# Mutating a nanobody against a zinc ribbon protein

A tyrosine on a loop of the target meets all three CDRs of the starting nanobody, beside a patch of cysteines, methionines and aromatic rings. The target is a putative zinc ribbon domain-containing protein from Eubacteriales.

Target sequence: MNESNLIGHCTDLNSPYKFVQNYWVEDLLTEYERVKKLNIGEVTEIREAYPTYNYFHLTDPDNNVIEITGGYHICQSCGMAMHESDYGKNADESINTDYCKYCYPNGSFGKNETMEEMIESCVPFYVNEEFETAEEAREYLRRLYPTLKRWKK

Starting nanobody: QVQLQESGGGLEQPGGSLRLSCATSGVVNSLAVYGWYRQAPGKQRELVATFMMFGYEKYADFVEGRFTISRDNAKNTVYLQMNGLRPEDTAVYYCHAETVEFRTGKSEDYWGQGTQVTVSS

Backbone model:
């Protein structure tokens, strides 16, 4: 059997992929880290099938593929991916799922910086992960940040 | 792998001052939080002061304006200026740093070895 036919399938009614099993979780990043720690099979990175649909796959030793989908949030101020412990707080201490705890710790942005100031603050975090140079990271952030809720006009 | 090394502890009289230093090395460009915690004998480690990557500072209530956290990025060093010392400030003080991986939100905590602060009664 061609194993590529098992990867990418899901049974979600609106998915372009067909597969045996999927389930939804409130916080996709938290579930992703939990499943990786279980070491029960091959786990893909989190992927975006289409806007608002994010998922990862777990392949067990019998080559069954499970698609896990759910709430997936990036901070609408700095762009970091967030799981439950990363969410910011509103003034009434309720969870804010738009912004991270570093940007929005207590119902407001901690510093009234410009978008360009935020970009410069965050460049070092992106150089460590995806880009070889600060300029590459900066160019990426200049494309990303205008799409984020805090910065779009 | 972030490394933290504290210095500046010692013996002081009530009302006196000390300045704690924490030299940071390793992958310091990904540090989201710097802070100081303390632990007295028989007690749990407790937050003293923290500095978050977007300039936000937070102090424990018991600090009562006596301590100030600061950072010198050129030296990769975090400071805790401690004024108005009291006997109840006696503890081991630990430097803390937190990294965050922006792609996943995954964080890691790093701790120094601690430096003893003793305030005579």
């Amino acid at each position: 059997m061609n194993e590529s036919n098992l990867i990418g399938h899901c049974t979600d009614l609106n998915s372009p992929y067909k597969f045996v099993q999927n389930y939804w979780v409130e916080d996709l990043l938290t579930e992703y880290e939990r499943v990786k720690k279980l070491n029960i099979g091959e786990v893909t990175e989190i992927r975006e099938a289409y806007p608002t649909y994010n998922y990862f796959h777990l392949t067990d030793p019998d080559n069954n593929v499970i698609e896990i989908t759910g709430g997936y949030h990036i901070c609408q101020s700095c762009g970091m991916a967030m799981h439950e412990s990363d969410y910011g707080k509103n003034a009434d201490e309720s969870i804010n799922t738009d912004y991270c705890k570093y940007c929005y710790p207590n119902g407001s942005f901690g510093k009234n910086e410009t978008m360009e100031e935020m970009i410069e603050s965050c460049v070092p975090f992106y150089v460590n992960e995806e880009f070889e140079t600060a300029e590459e990271a900066r160019e990426y952030l200049r494309r990303l940040y205008p799409t984020l809720k805090r910065w779009k006009k | 792998q972030v490394q933290l090394q504290e210095s500046g502890g010692g013996l002081e009289q009530p009302g006196g001052s000390l300045r704690l230093s924490c030299a940071t090395s390793g992958v310091v460009n990904s540090l989201a939080v710097y802070g100081w915690y303390r632990q007295a004998p028989g007690k749990q480690r407790e937050l003293v002061a923290t500095f978050m990557m977007f300039g936000y500072e937070k102090y424990a209530d018991f600090v009562e304006g006596r301590f100030t956290i600061s950072r010198d990025n050129a030296k990769n060093t975090v400071y805790l200026q401690m004024n108005g010392l009291r006997p109840e400030d006696t503890a081991v003080y630990y430097c803390h740093a937190e990294t965050v991986e922006f792609r996943t939100g995954k964080s890691e905590d790093y701790w120094g070895q601690g430096t003893q602060v003793t305030v005579s009664s």

All structures and binding effects here come from computational prediction, not laboratory measurement. Each variant is built on the best design so far, called the reference, and compared with it. Mutated residues always belong to the nanobody, and the residues they contact to the target.

## Ser30Val/Phe102Trp

In CDR1, Ser30 rests on target Phe125. In CDR3, Phe102 lies against Cys78, Met80, Cys122, Phe125 and Tyr126. The variant is a poorer predicted binder.

Val30 keeps the Phe125 contact, while Trp102 loses Cys122 and adds a backbone hydrogen bond to Glu129. The larger ring may fit this hydrophobic patch less well.

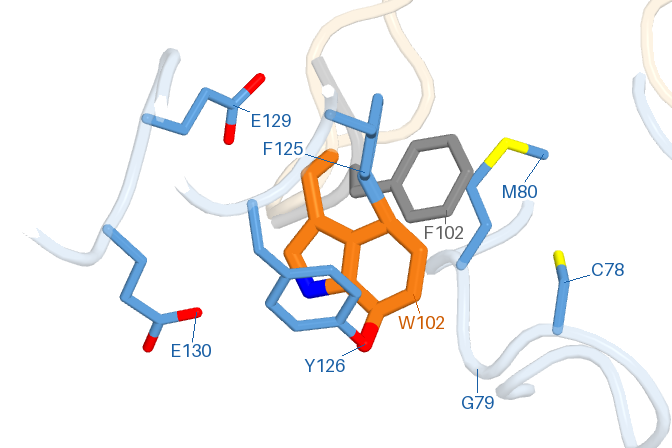
Phe102Trp, with the old side chain gray, the new one orange, and target residues including Met80, Phe125 and Tyr126 blue. The close-ups each come from a single predicted structure, whose polar contacts are dashed; a bond that most other predictions lack is treated as absent in the text.

## Ala32Asp/Thr104Asn

Ala32 in CDR1 touches target Tyr102, while Thr104 in CDR3 grazes Leu29, Glu33, Ala81 and His83. The calculation strongly disfavors this pair.

No reliable complex emerges. One plausible cost is burying aspartate's charge against an aromatic ring.

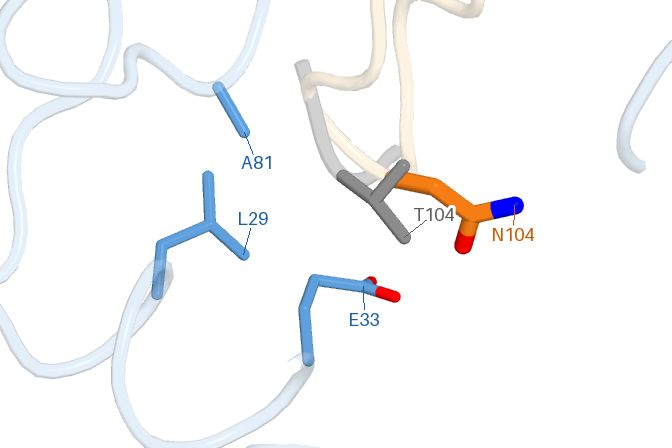
Thr104Asn with target Leu29, Glu33 and Ala81.

## Ala32Val/Tyr56Ser/Arg103Gln

Ala32 contacts target Tyr102, Tyr56 in CDR2 leans on Pro105, and Arg103 in CDR3 forms a salt bridge with Glu130. Predicted binding is much weaker.

The nanobody cannot be placed with confidence. Removing a ring and a charge together may sacrifice too much.

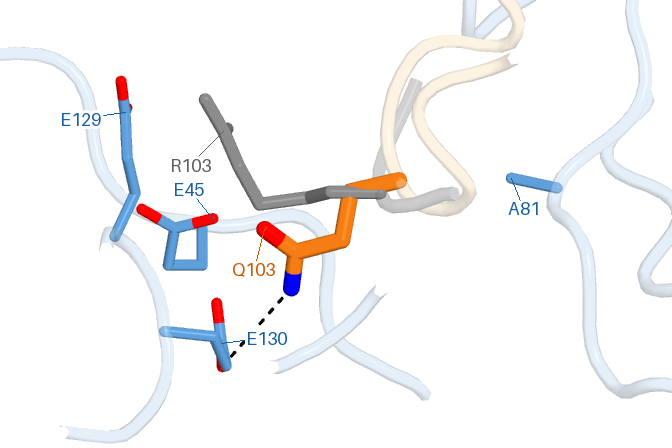
Arg103Gln with target Ala81, Glu129 and Glu130.

## Phe54Trp/Phe102Tyr/Arg103Leu

Phe54 in CDR2 nestles among target Cys78, Tyr102, Cys103, Met118, Ser121 and Cys122. Nanobody Phe102 covers the adjoining patch, and Arg103 pairs with Glu130. This variant underperforms badly in silico.

Its placement is uncertain, but both enlarged rings could crowd their sites, and leucine cannot form a salt bridge.

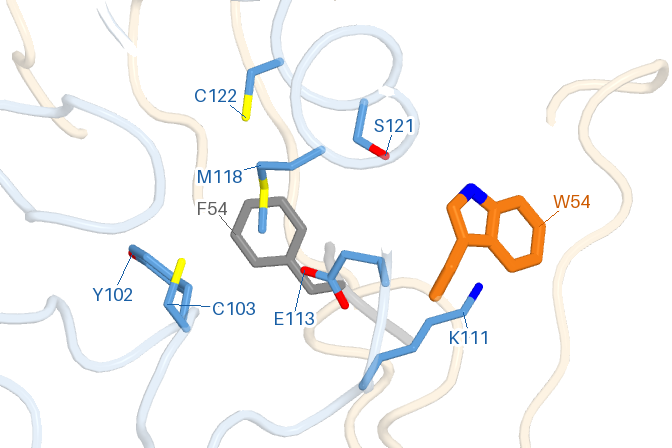
Phe54Trp laid onto the reference pose, with target Tyr102, Cys103, Met118 and Cys122.

## Phe102Trp/Arg103Met

Phe102 sits against target Met80 and Phe125, while Arg103 bonds to Glu129 and Glu130. These mutations are expected to hurt greatly.

There is no dependable pose to inspect. Tryptophan fared less badly in the variant that kept arginine, hinting that losing the charge adds a cost.

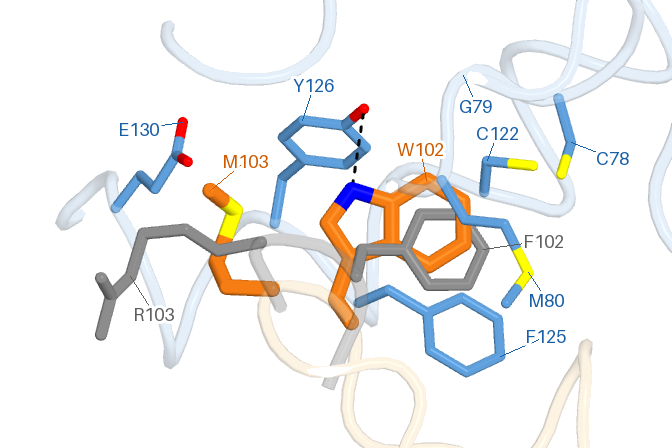
Phe102Trp/Arg103Met with target Met80, Phe125, Tyr126 and Glu130.

## Ala32Phe/Phe54Met/Lys106Arg

Ala32 and Phe54 both touch target Tyr102, whereas Lys106 in CDR3 has no lasting partner. Predicted binding is weaker.

Phe32 only brushes Phe125, Met54 loses Tyr102 and Ser121, and Arg106 approaches the positively charged Lys36. Looser packing and repulsion may both contribute.

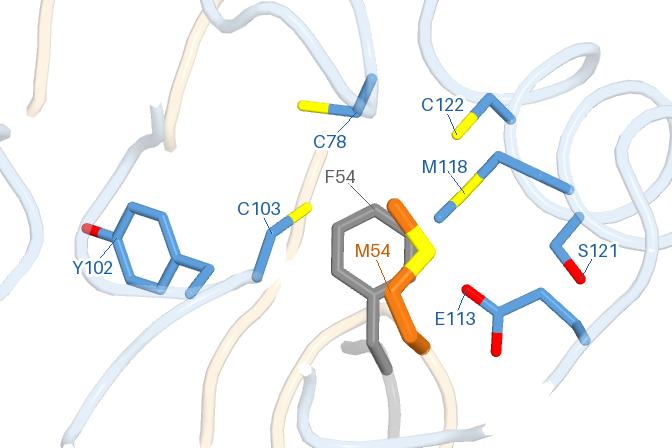
Phe54Met with target Tyr102, Cys103, Met118 and Cys122.

## Tyr56Asn/Arg103Pro

Tyr56 lies on target Pro105, and Arg103 engages Glu129 and Glu130. The variant outperforms the starting design in silico and becomes the reference.

Asn56 merely skims Gly110. Pro103 gives up the salt bridge but meets Tyr126 and takes over its neighbor's backbone hydrogen bond with Ala81. Proline restricts backbone motion, so it may hold CDR3 in a shape that repays the lost charge.

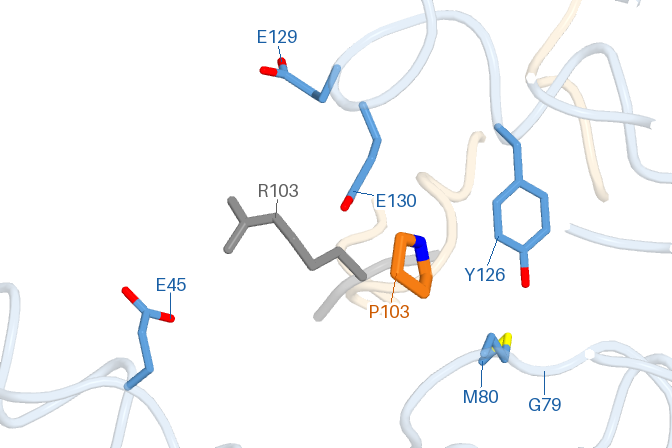
Arg103Pro with target Met80, Tyr126, Glu129 and Glu130.

## Phe54Ile/Gly55Tyr/Pro103Leu

Phe54 occupies the pocket by target Met118, Gly55 grazes Tyr102, Gly110 and Lys111, and Pro103 contacts Tyr126. The result is a far poorer predicted binder.

No trustworthy arrangement is found. Glycine and proline both have unusual backbone preferences, so replacing them may distort both loops.

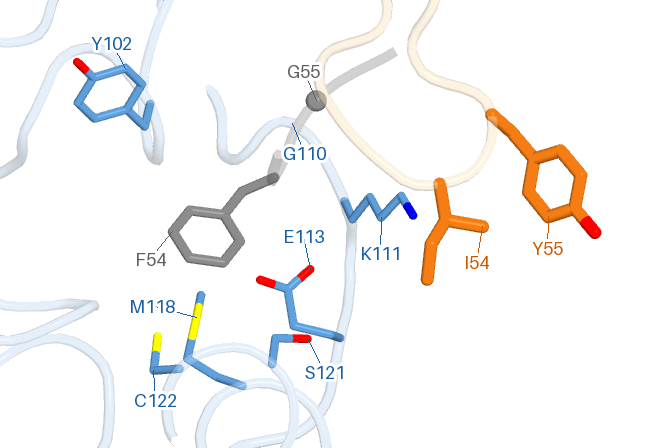
Phe54Ile/Gly55Tyr laid onto the reference pose, with target Tyr102, Gly110, Lys111 and Met118.

## Met52Tyr/Met53Val

Both CDR2 methionines touch target Tyr102, and Met53 also reaches Phe125. The calculation favors the pair, which is carried forward.

Tyr52 spreads across Lys101, Tyr102 and Pro105, and the Val53 backbone bonds to Lys111. Nanobody Phe54 gains Ser121 and Phe125, and Gly55 makes a backbone hydrogen bond with target Tyr102. A broad ring probably covers this target loop better than a flexible methionine, though the two mutations are not tested apart.

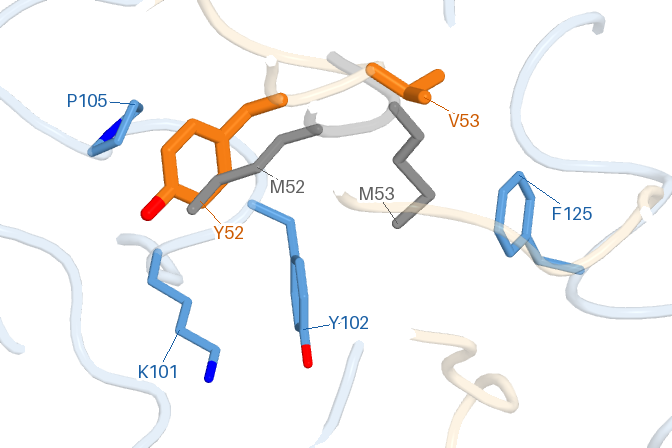
Met52Tyr/Met53Val with target Lys101, Tyr102, Pro105 and Phe125.

## Leu31Ile/Lys58Asp/Glu101Asn

Leu31 in CDR1 and Glu101 in CDR3 lightly touch target Phe125, while Lys58 in CDR2 skims Pro105 and Asn106. Predicted binding is stronger, and all three mutations join the reference.

Asn101 settles against Asn128, while Ile31 stays marginal and Asp58 has no steady partner. Nanobody Asn29 gains Pro124, and Asn56 gains Pro105 and a hydrogen bond to the Ser108 backbone, although Val53 and Phe54 shed their recent gains. Removing a negative charge near target Glu129 may be part of the benefit.

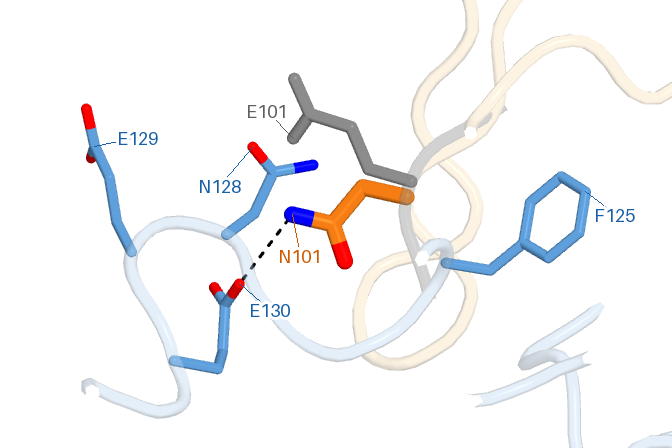
Glu101Asn with target Phe125, Asn128, Glu129 and Glu130.

## Glu98His/Phe102Met

Glu98 in CDR3 hydrogen-bonds to target Tyr102, and nanobody Phe102 covers Cys78, Met80, Phe125 and Tyr126. The variant underperforms in silico.

Both new residues preserve these contacts, so local changes do not explain the result. The cost may lie in CDR2, which loses packing against target Lys101, Tyr102 and Pro105 while gaining Ser121 and Phe125.

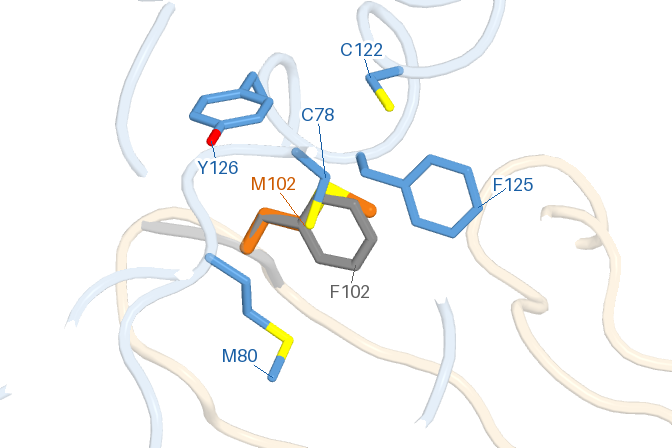
Phe102Met with target Cys78, Met80, Cys122, Phe125 and Tyr126.

## Phe102Leu/Thr104Ser/Gly105Leu

Within CDR3, Phe102 fills its hydrophobic patch, Thr104 makes only glancing contacts, and the Gly105 backbone bonds to target His83. The combination is expected to hurt considerably.

Leu102 loses Cys78, Ser104 has no stable contact, and Leu105 trades His83 for Met80 and Tyr102. Nanobody Asn56 loses Pro105 and the Ser108 backbone, though it still bonds to that serine. Bulk in place of glycine may shift the whole interface.

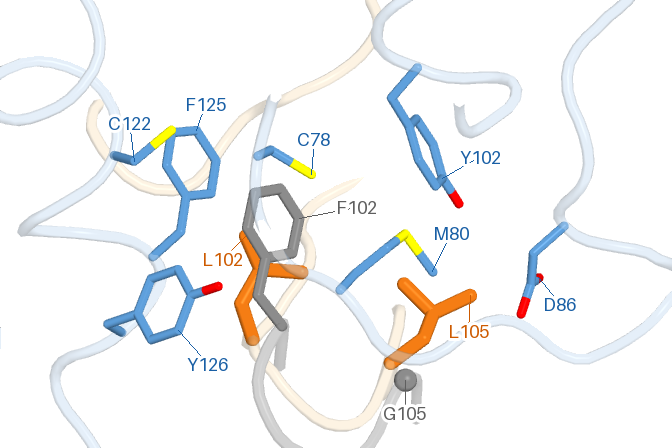
Phe102Leu/Gly105Leu with target Met80, Tyr102, Phe125 and Tyr126.

## Phe54Leu/Phe102Leu

Phe54 contacts target Tyr102, Cys103, Met118 and Cys122, while Phe102 covers the patch around Met80. The calculation disfavors this variant.

Leu102 retains the old contacts, but Leu54 exchanges Tyr102 for Phe125. Nanobody Asn29 and Asn56 lose their previous partners, and a new salt bridge from Glu98 to target Lys101 apparently does not compensate. Flat rings may seat the loops better than branched side chains.

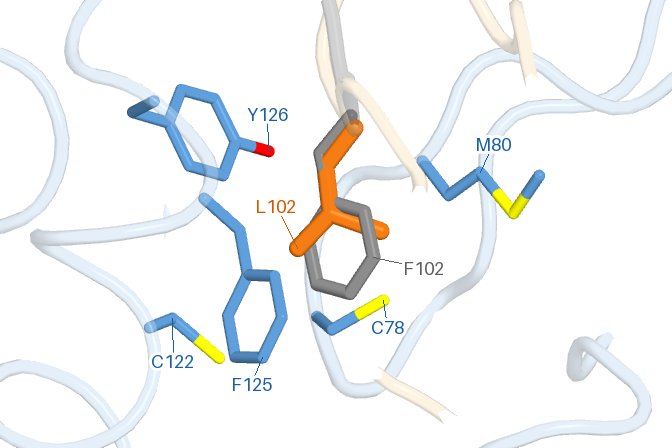
Phe102Leu with target Cys78, Met80, Cys122, Phe125 and Tyr126.

## Tyr52Met/Val53Met/Asn101Val

Tyr52 spans target Lys101, Tyr102 and Pro105, Val53 brushes Lys111 and Phe125, and Asn101 meets Asn128. Predicted binding is far weaker.

Met53 regains Tyr102 and Phe125, and Val101 keeps Asn128, but Met52 hardly reaches the target. This supports a role for the Tyr52 ring without isolating it.

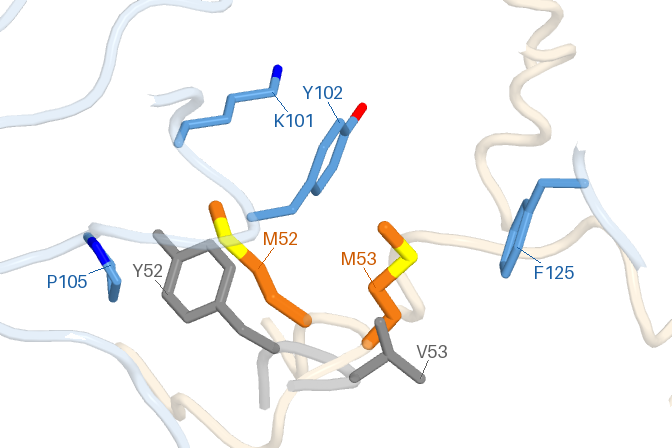
Tyr52Met/Val53Met with target Lys101, Tyr102, Pro105 and Phe125.

## Phe54Lys/Asn56Met

Phe54 sits in its sulfur-rich pocket, and Asn56 contacts target Pro105 and the Ser108 backbone. The variant is a much poorer predicted binder.

Lys54 makes only a hydrogen bond to Ser121, Met56 finds no steady partner, and nanobody Glu98 loses its hydrogen bond to target Tyr102. The nonpolar pocket probably cannot accommodate a charge.

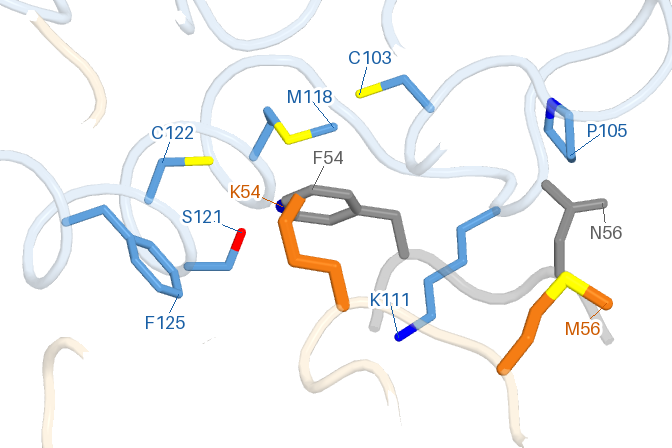
Phe54Lys/Asn56Met with target Cys103, Pro105, Met118 and Ser121.

## The resulting design

The best design carries Leu31Ile/Met52Tyr/Met53Val/Tyr56Asn/Lys58Asp/Glu101Asn/Arg103Pro. It far outperforms the start in silico, and its interface is modelled with confidence.

Final nanobody: QVQLQESGGGLEQPGGSLRLSCATSGVVNSIAVYGWYRQAPGKQRELVATFYVFGNEDYADFVEGRFTISRDNAKNTVYLQMNGLRPEDTAVYYCHAETVNFPTGKSEDYWGQGTQVTVSS

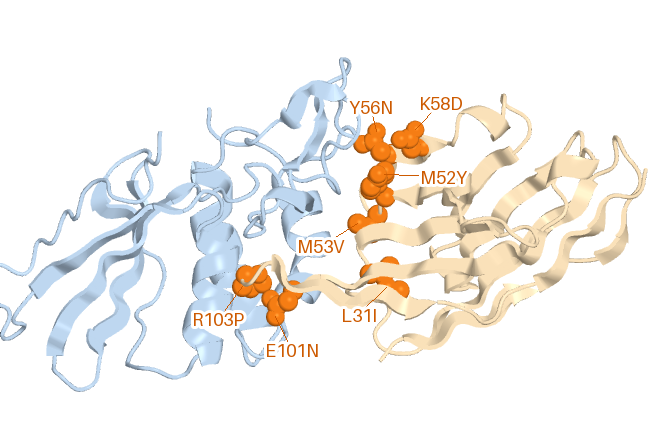
The final complex, with the target pale blue, the nanobody pale orange and the mutated side chains as orange spheres.

## What this target wants

The predictions favor phenylalanine at nanobody positions 54 and 102, the first against target Cys103, Met118 and Cys122, the second against Cys78, Met80, Phe125 and Tyr126. They also favor enclosing target Tyr102 with a small Ala32, nonpolar Val33 and Val100, an aromatic Tyr52 and a hydrogen-bonding Glu98. Around this core, the preferred nanobody has neutral, polar asparagines at 56 and 101, proline at 103 and glycine at 105.

Because mutations always came in groups, each single preference is an inference. On that basis, the predictions argue against charge at nanobody position 32 or 54, added bulk at 32, 55 or 105, and replacing either phenylalanine with a larger ring or an aliphatic chain.